Minibinder design against a Leptospira glyoxalase-like domain protein

The target was a glyoxalase-like domain protein from Leptospira.

Target sequence: MIHHIAIATDHPDLLKIFYDRLPGIEFEKDNLLSDGSIRSTWFRCGEALIMIEREEFRKGPQALVFDAKSSDIKKQIEMQLGDKIEDRTEYTIYLRDPDGNRIGYSSYPNPWTTQ

Starting binder sequence: SRDRLFAPYDGLSPAQFARLMRRLRRDFIRSARRRGRLTPEALALADEILGEIRREYARRRAQ

A model of the two together, with the target as the first chain:
Amino acid sequence: MIHHIAIATDHPDLLKIFYDRLPGIEFEKDNLLSDGSIRSTWFRCGEALIMIEREEFRKGPQALVFDAKSSDIKKQIEMQLGDKIEDRTEYTIYLRDPDGNRIGYSSYPNPWTTQ
Amino acid sequence: SRDRLFAPYDGLSPAQFARLMRRLRRDFIRSARRRGRLTPEALALADEILGEIRREYARRRAQ
Repeated sequence: MIHHIAIATDHPDLLKIFYDRLPGIEFEKDNLLSDGSIRSTWFRCGEALIMIEREEFRKGPQALVFDAKSSDIKKQIEMQLGDKIEDRTEYTIYLRDPDGNRIGYSSYPNPWTTQ
Repeated sequence: SRDRLFAPYDGLSPAQFARLMRRLRRDFIRSARRRGRLTPEALALADEILGEIRREYARRRAQ
């Protein structure tokens, strides 16, 4: 079971809005510096945390792919992210965050359909 | 909630906020260029997000 995923970025303000738009991802909290700027911003995906940290960029995994097994979630993804999808397989859609990290949603083992 | 999402900007004056938005865009472009990842798609996404932050800042000040 994954406890958390850490994402390093020079601009957490931008990634914050991007990740908040992702279906199934819930904003948890900001951690601010004394000048009010964002040091880190945290999201939940189920029980796992996604921790977006102000740090020098580090290349992440090949792709971070979330579960999209219900038809409701797939419809929400198509409605909210459809114009940002850059690639598809029979099971999976892919897009990029502002840093170019590859993000996806997969219905595997069932084919991607909206029923 | 949206209230908590945009709360970091509530204490900024319009001038401070405008400076922050310019700095965010400048720093994004510098970082993306340094990494060889400055593409029209990445810039469009960044500008769309900055636009959302600007609109929400203005909306919250009007309330």

All structures and binding effects described here came from computational prediction, and none was measured.

Round 1 made the mutation E52W in helix 3 of the starting binder, the first template, and was predicted to impair binding. E52 had formed a salt bridge with the target's R21, whereas tryptophan lay against R21 and I17. The binder's E48 also lost its bridge to R21, F6 left target I17, and R37 lost a backbone hydrogen bond with the target. The added nonpolar surface apparently could not make up for the lost charge pairing, and E52 was kept.

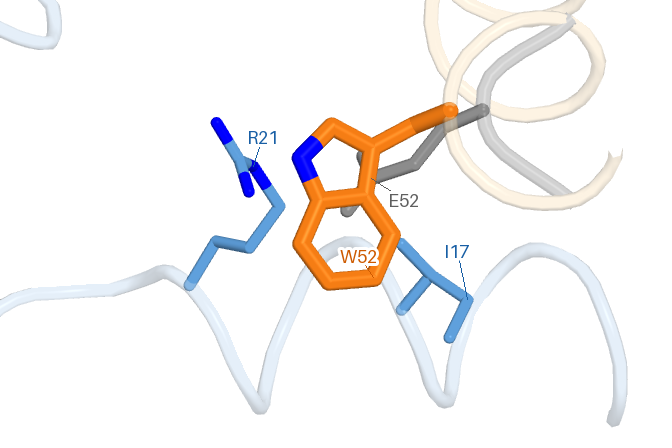
E52W beside target I17 and R21, with the old side chain in gray, the new one in orange and the target's residues in blue. In every panel, a dashed line is a polar contact in that particular model; the text follows the consensus of the predictions, so the two can differ.

Round 2 combined L24V in helix 2, R37T in the following loop and E48D in helix 3. Predicted binding was improved, and this design became the template. Leucine at 24 had rested on the target's D13, and valine reached L14 as well. R37 had hydrogen-bonded to the backbone of target G100 but sat near the similarly charged R96, while threonine made no consistent contact. D48 kept the salt bridge to target R21 and gave up the one to K84. Relief of repulsion and better nonpolar packing were both plausible causes, but no mutation could be credited alone.

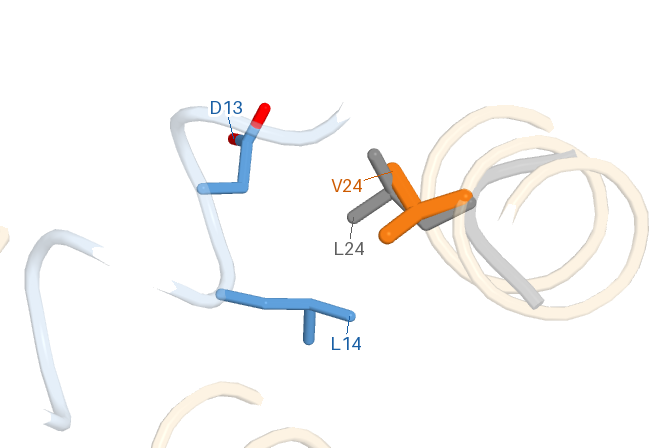
L24V with target D13 and L14.

In round 3, S31Y in helix 2 ranked lower than the template. Serine had hydrogen-bonded to the target's D10 and, through its backbone, to R58. Tyrosine lost these bonds and instead lay across target D10, H11, F57 and D99. A small hydroxyl group seemed to suit this largely polar patch better than a broad ring, and serine stayed.

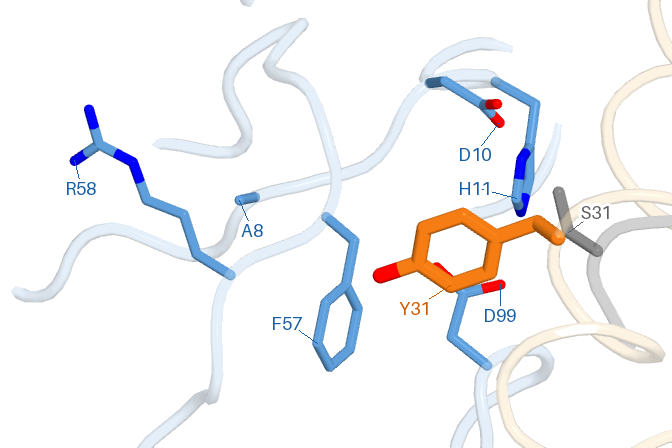
S31Y among target A8, D10, H11, F57, R58 and D99.

Round 4 tested F6I in helix 1, which was computed to be strongly unfavorable and was dropped. Phenylalanine had packed against I17 on the target's helix, but isoleucine only grazed K16. The binder's V24 also lost contact with target D13. The shorter, branched residue probably could not cover I17 as the ring had, so hydrophobicity alone was not enough here.

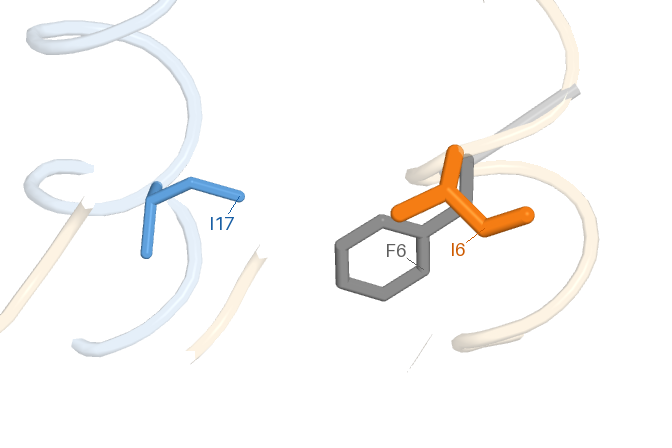
F6I near target I17.

L50Y, in helix 3, was the mutation in round 5. It was far inferior by the score, and leucine was retained. Both side chains touched the target's L14, but the surrounding contacts shifted. Binder V24 came away from target D13 and L14, and P8 from L32, while binder A46 gained contact with L14 and R35 a salt bridge to D10. The larger, more polar tyrosine may have crowded the packing around L14 and displaced other parts of the binder.

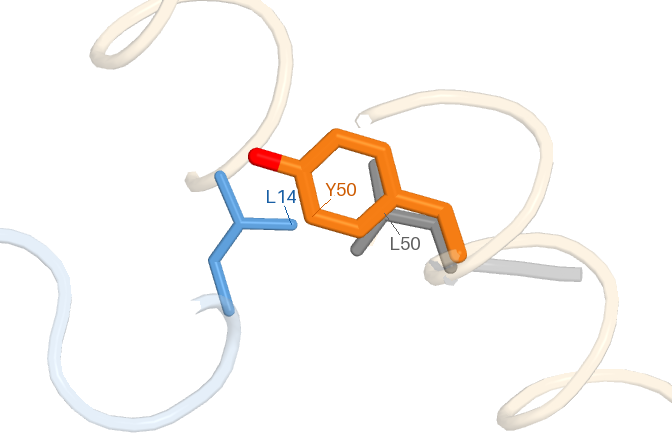
L50Y next to target L14.

Round 6 brought together Y9N in helix 1 with E52T and I53V in helix 3. Predicted binding was greatly reduced, and the template stood. Y9 had hydrogen-bonded to the target's D13, E52 had paired with R21, and I53 had packed against I17. The variant could not be placed on the target with confidence, so its contacts were unknown. Every replacement was shorter and may have fallen short of its partner, though the loss could not be assigned to any one.

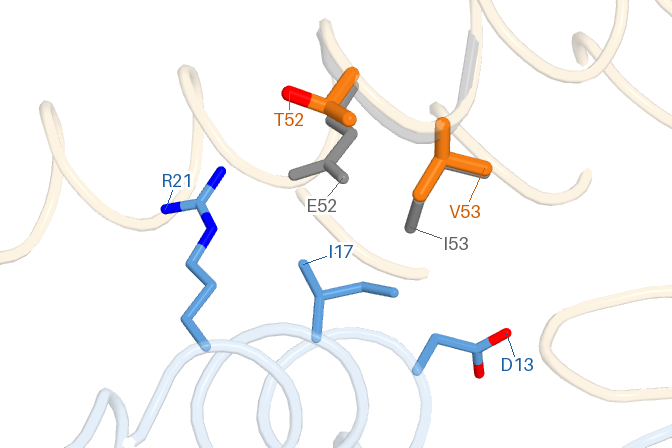
I53V and E52T, with the variant laid onto the template's pose near target D13, I17 and R21.

Round 7 took I53V by itself, and the mutation was predicted to impair binding. Valine still met the target's I17, as isoleucine had, so the contacts offered no clear explanation. Having one carbon fewer may have loosened the fit. The loss was smaller than in round 6, suggesting that the other mutations there had added to it. I53 remained.

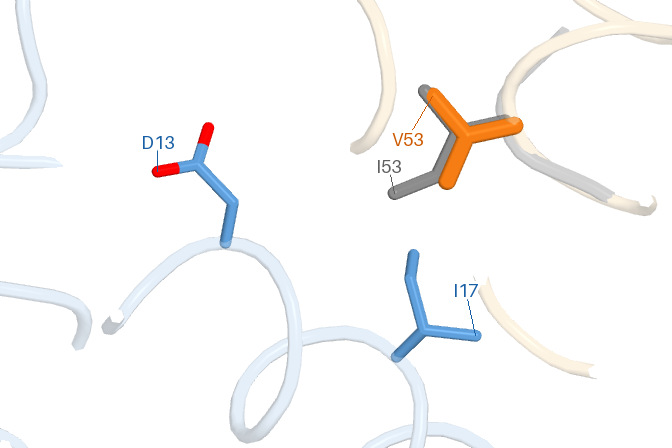
I53V with target D13 and I17.

In round 8, the helix 2 mutation F28Y was computed to be favorable, and it entered the template. Phenylalanine had packed against the target's H11, L14 and P98. Tyrosine preserved this packing and added hydrogen bonds, from its own backbone to H11 and to the backbone of P98. Elsewhere, binder T37 gained a hydrogen bond to target R58, and V24 left D13. The likely advantage was that the hydroxyl found a polar partner without the ring giving up its nonpolar seat.

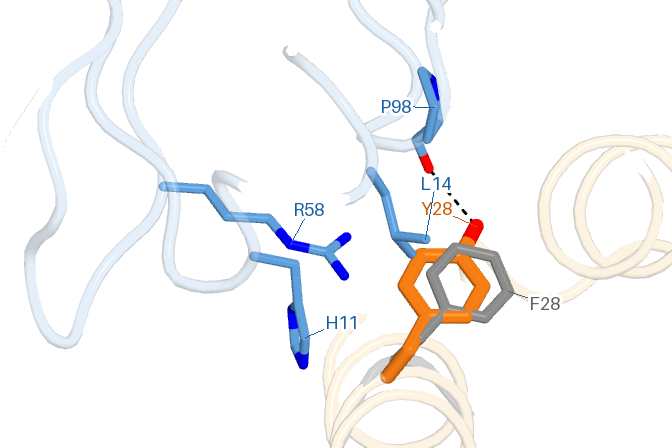
F28Y surrounded by target H11, L14, R58 and P98.

Round 9 introduced R4H and L5K in helix 1 along with A32S in helix 2. Predicted binding was essentially unchanged, so none was adopted. R4 had lain against the target's F27 and hydrogen-bonded to the backbone of E28, whereas histidine only brushed F27 and D30. Lysine at 5 kept the backbone bond to target K16 and the contacts with D20 and F27, trading leucine's packing on K16 and I17 for a salt bridge to D20. Serine at 32 turned a marginal contact with target R58 into a hydrogen bond. Gains and losses may have cancelled.

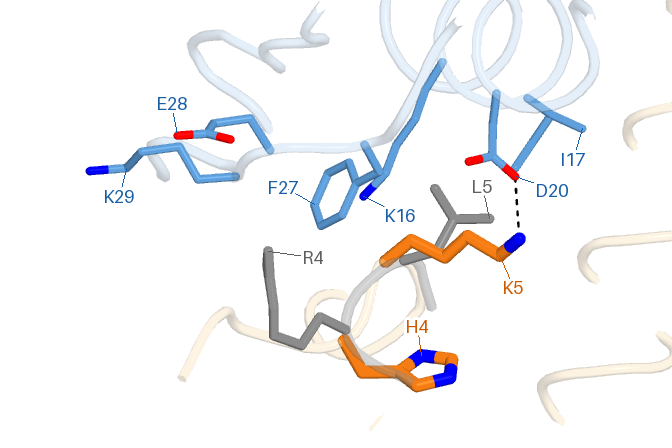
L5K and R4H with target K16, I17, D20, F27, E28 and K29.

Round 10 placed A46M in helix 3, and the design ranked about level with the template, which was kept. Alanine had scarcely reached the target's L14, and methionine packed against it. Since binder residues 24, 28, 49 and 50 already surrounded L14, further coverage may have had little to add.

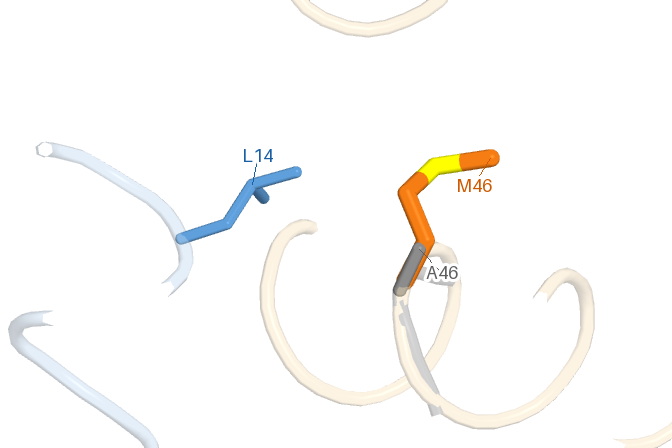
A46M beside target L14.

R35D, in helix 2, followed in round 11 and was predicted to improve binding. In the template, R35 had lain against the target's R58, putting positive charges side by side. Aspartate stayed against R58 and formed a salt bridge with it. Binder P8 also gained contact with target I38, and D27 with H11, although binder R34 now sat near R58. Exchanging repulsion for attraction was the most likely source of the gain, and D35 was carried forward.

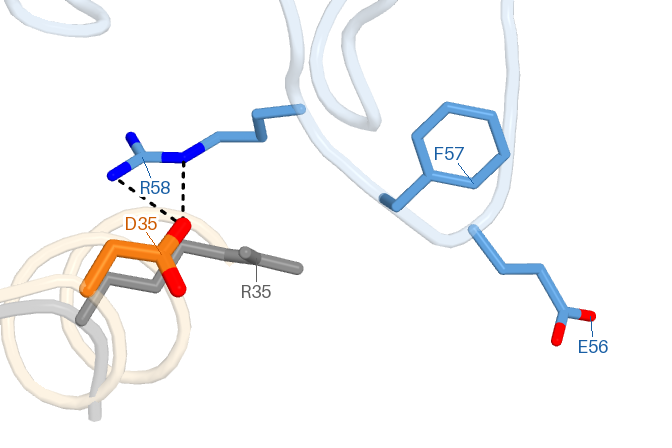
R35D near target E56, F57 and R58.

Round 12 tried P8W in helix 1, which ranked far lower and was discarded. Proline had fitted against the target's L32 and I38. Tryptophan kept I38 but exchanged L32 for the acidic D13. Binder D27 lost contact with target H11, while R2 picked up a salt bridge to D20. The site appeared to favor a compact residue, and removing proline may also have changed the local backbone shape.

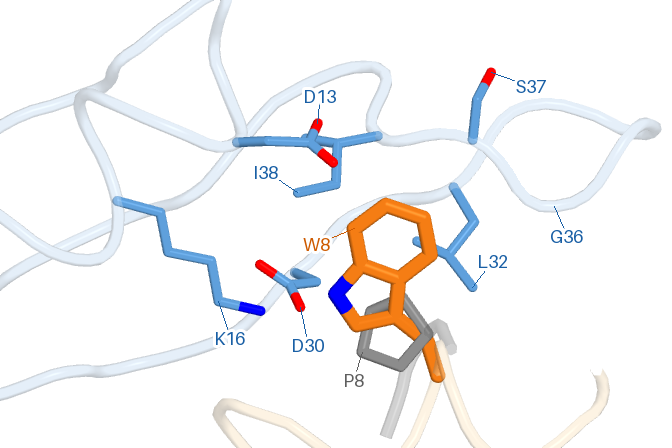
P8W among target D13, K16, D30, L32, G36, S37 and I38.

In round 13, V24I in helix 2 left predicted binding about the same. Valine had touched the target's L14, and isoleucine touched both L14 and D13. The position seemed to accept either branched side chain, with little to gain from nonpolar contact with an aspartate. Valine stayed in the template.

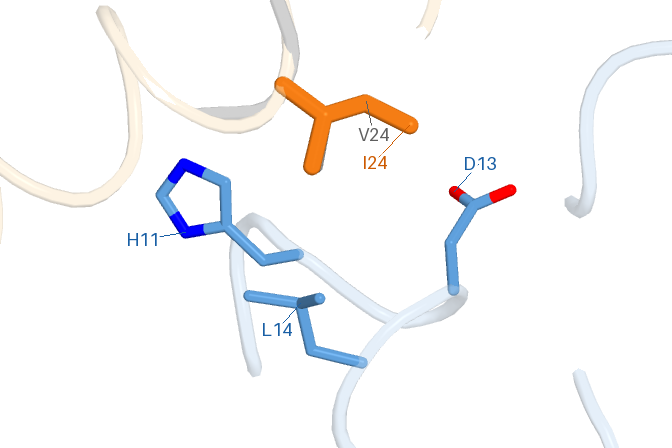
V24I with target H11, D13 and L14.

Round 14 spread mutations across the helices: R4L in the first, S31I in the second and E52Y in the third. The combination was inferior by the score and was set aside. Leucine at 4 retained contact with the target's F27 but lost the hydrogen bond to the E28 backbone. Isoleucine at 31 lay against target D10 and R58 without serine's hydrogen bond to D10. Tyrosine at 52 replaced the salt bridge to target R21 with packing on I17 and R21. Binder R34 and D35 also moved away from R58, breaking the D35 salt bridge. Trading polar bonds for packing resembled rounds 1 and 3, though the individual costs could not be separated.

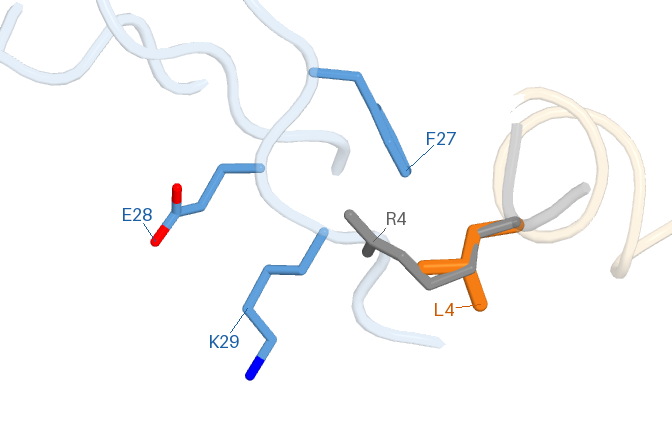
R4L beside target F27, E28 and K29.

Round 15 reversed a charge in helix 3 with E52R, and predicted binding was reduced. Where glutamate had paired with the target's R21, arginine pressed a like charge against it. Binder D48 lost its own bridge to R21, P8 left target I38 and D27 left H11, while V24 regained D13. Together with round 1, this suggested that R21 was best met by an acid at 52, and glutamate was retained.

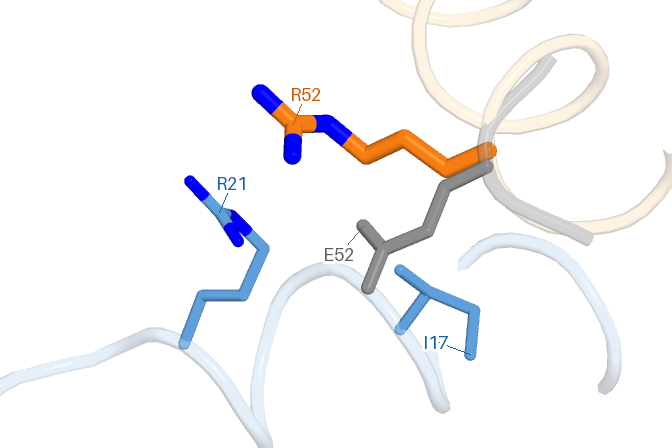
E52R with target I17 and R21.

The helix 3 mutation A42S, in round 16, was computed to be roughly neutral and was not kept. Alanine and serine both made only glancing contact with the target's P98. At this edge of the interface, the added hydroxyl apparently found nothing useful to bond with.

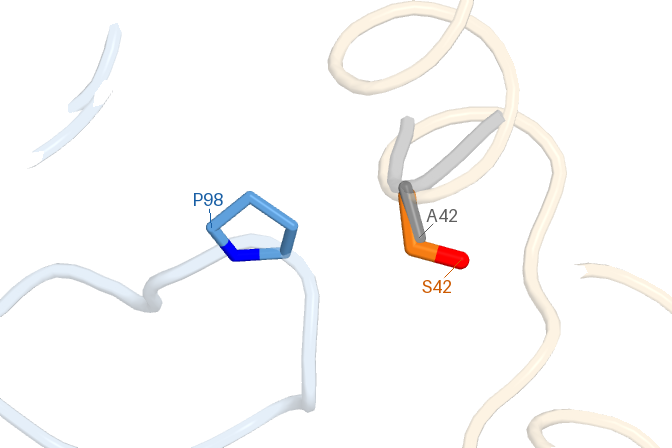
A42S near target P98.

Round 17 joined L5R in helix 1, Y28H in helix 2 and E52A in helix 3. These were predicted to impair binding severely, and the template was unchanged. Arginine at 5 behaved like the earlier lysine, bridging to the target's D20 but no longer packing on K16 and I17. Histidine at 28 bonded to target H11 and still touched L14, but lost tyrosine's packing and hydrogen bond at P98. Alanine at 52 hardly reached target R21. Binder R4 and F6 also lost their contacts, despite new ones from Y9, V24 and L45. The earlier single mutations made positions 28 and 52 plausible sources of the loss, without settling it.

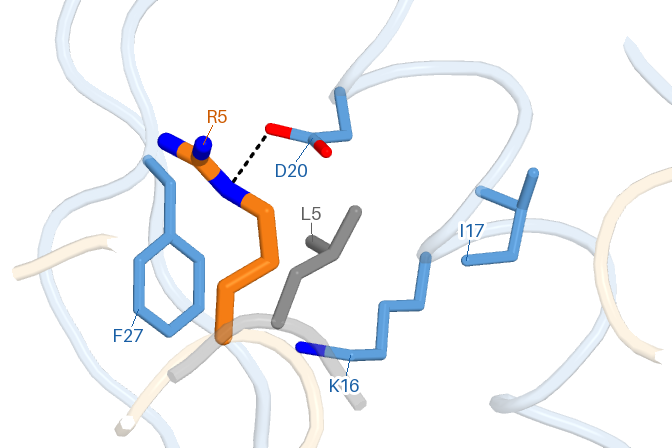
L5R with target K16, I17, D20 and F27.

Round 18 made P8K in helix 1 together with D27Y and Y28K in helix 2. The design was far inferior by the score and was rejected. P8 had packed against the target's L32 and I38, D27 against H11, and Y28 against L14 and P98. No reliable binding arrangement was predicted for the variant. Putting charged lysines at nonpolar sites could have been costly, but their effects could not be told apart from that of D27Y.

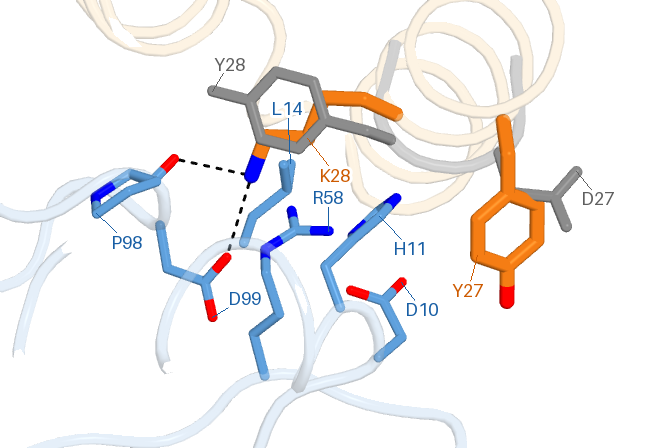
Y28K and D27Y near target D10, H11, L14, R58, P98 and D99.

In round 19, L5F in helix 1 ranked about equal to the template and was not adopted. Phenylalanine kept leucine's backbone bond to the target's K16 and its packing on K16, I17, D20 and F27, and it also reached F43. Binder R2 gained a salt bridge to target D20 and Y9 packed against D13, but F6 lost I17 and P8 lost L32. The ring seemed to win contact at the expense of its neighbors.

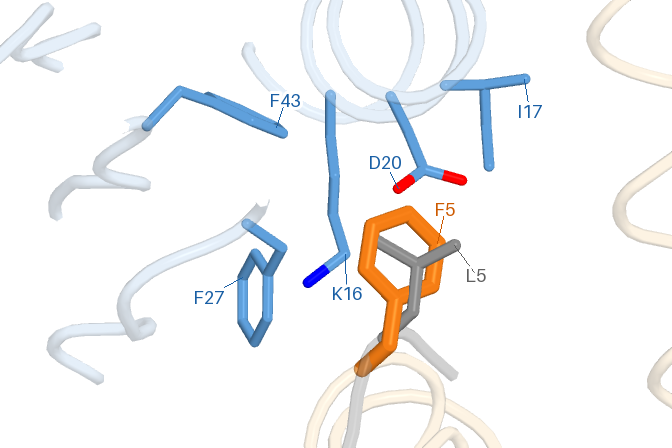
L5F among target K16, I17, D20, F27 and F43.

The best design overall was the template from round 11, carrying L24V, F28Y, R35D, R37T and E48D. It ranked far higher than the starting binder, and its interface was predicted with confidence.

Final binder sequence: SRDRLFAPYDGLSPAQFARLMRRVRRDYIRSARRDGTLTPEALALADDILGEIRREYARRRAQ

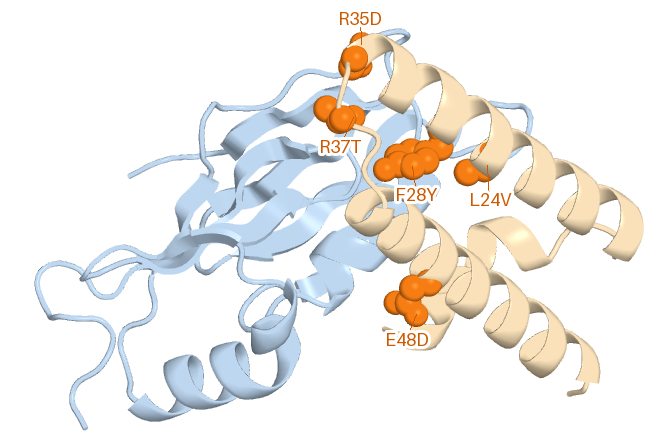
The final complex, with the target in pale blue, the binder in pale orange and the side chains that differ from the start as orange spheres.

For this target, the predictions favored close nonpolar packing around L14, I17 and F18, supplied by binder F6, V24, L45, I49, L50 and I53. Shape mattered: phenylalanine was preferred to isoleucine at 6, leucine to tyrosine at 50, and isoleucine to valine at 53. Binder position 28 did best with tyrosine, which covered target L14 and P98 and bonded to the P98 backbone. Compact proline at 8 suited target L32 and I38. Binder R4 and L5 against target F27, and Y9 bonded to D13, also lined the interface, though only position 5 was varied alone.

Around this core, the predictions favored acids facing the target's arginines, with binder D35 at R58 and binder D48 and E52 at R21, and a small hydrogen-bonding residue at 31 facing target D10. The changes to avoid were positive charge beside those arginines, bulky rings at binder positions 8, 31 and 50, and nonpolar contact bought at the cost of a salt bridge or hydrogen bond. Binder positions 5, 24, 42 and 46 tolerated modest changes, but extra contact there did not by itself improve predicted binding.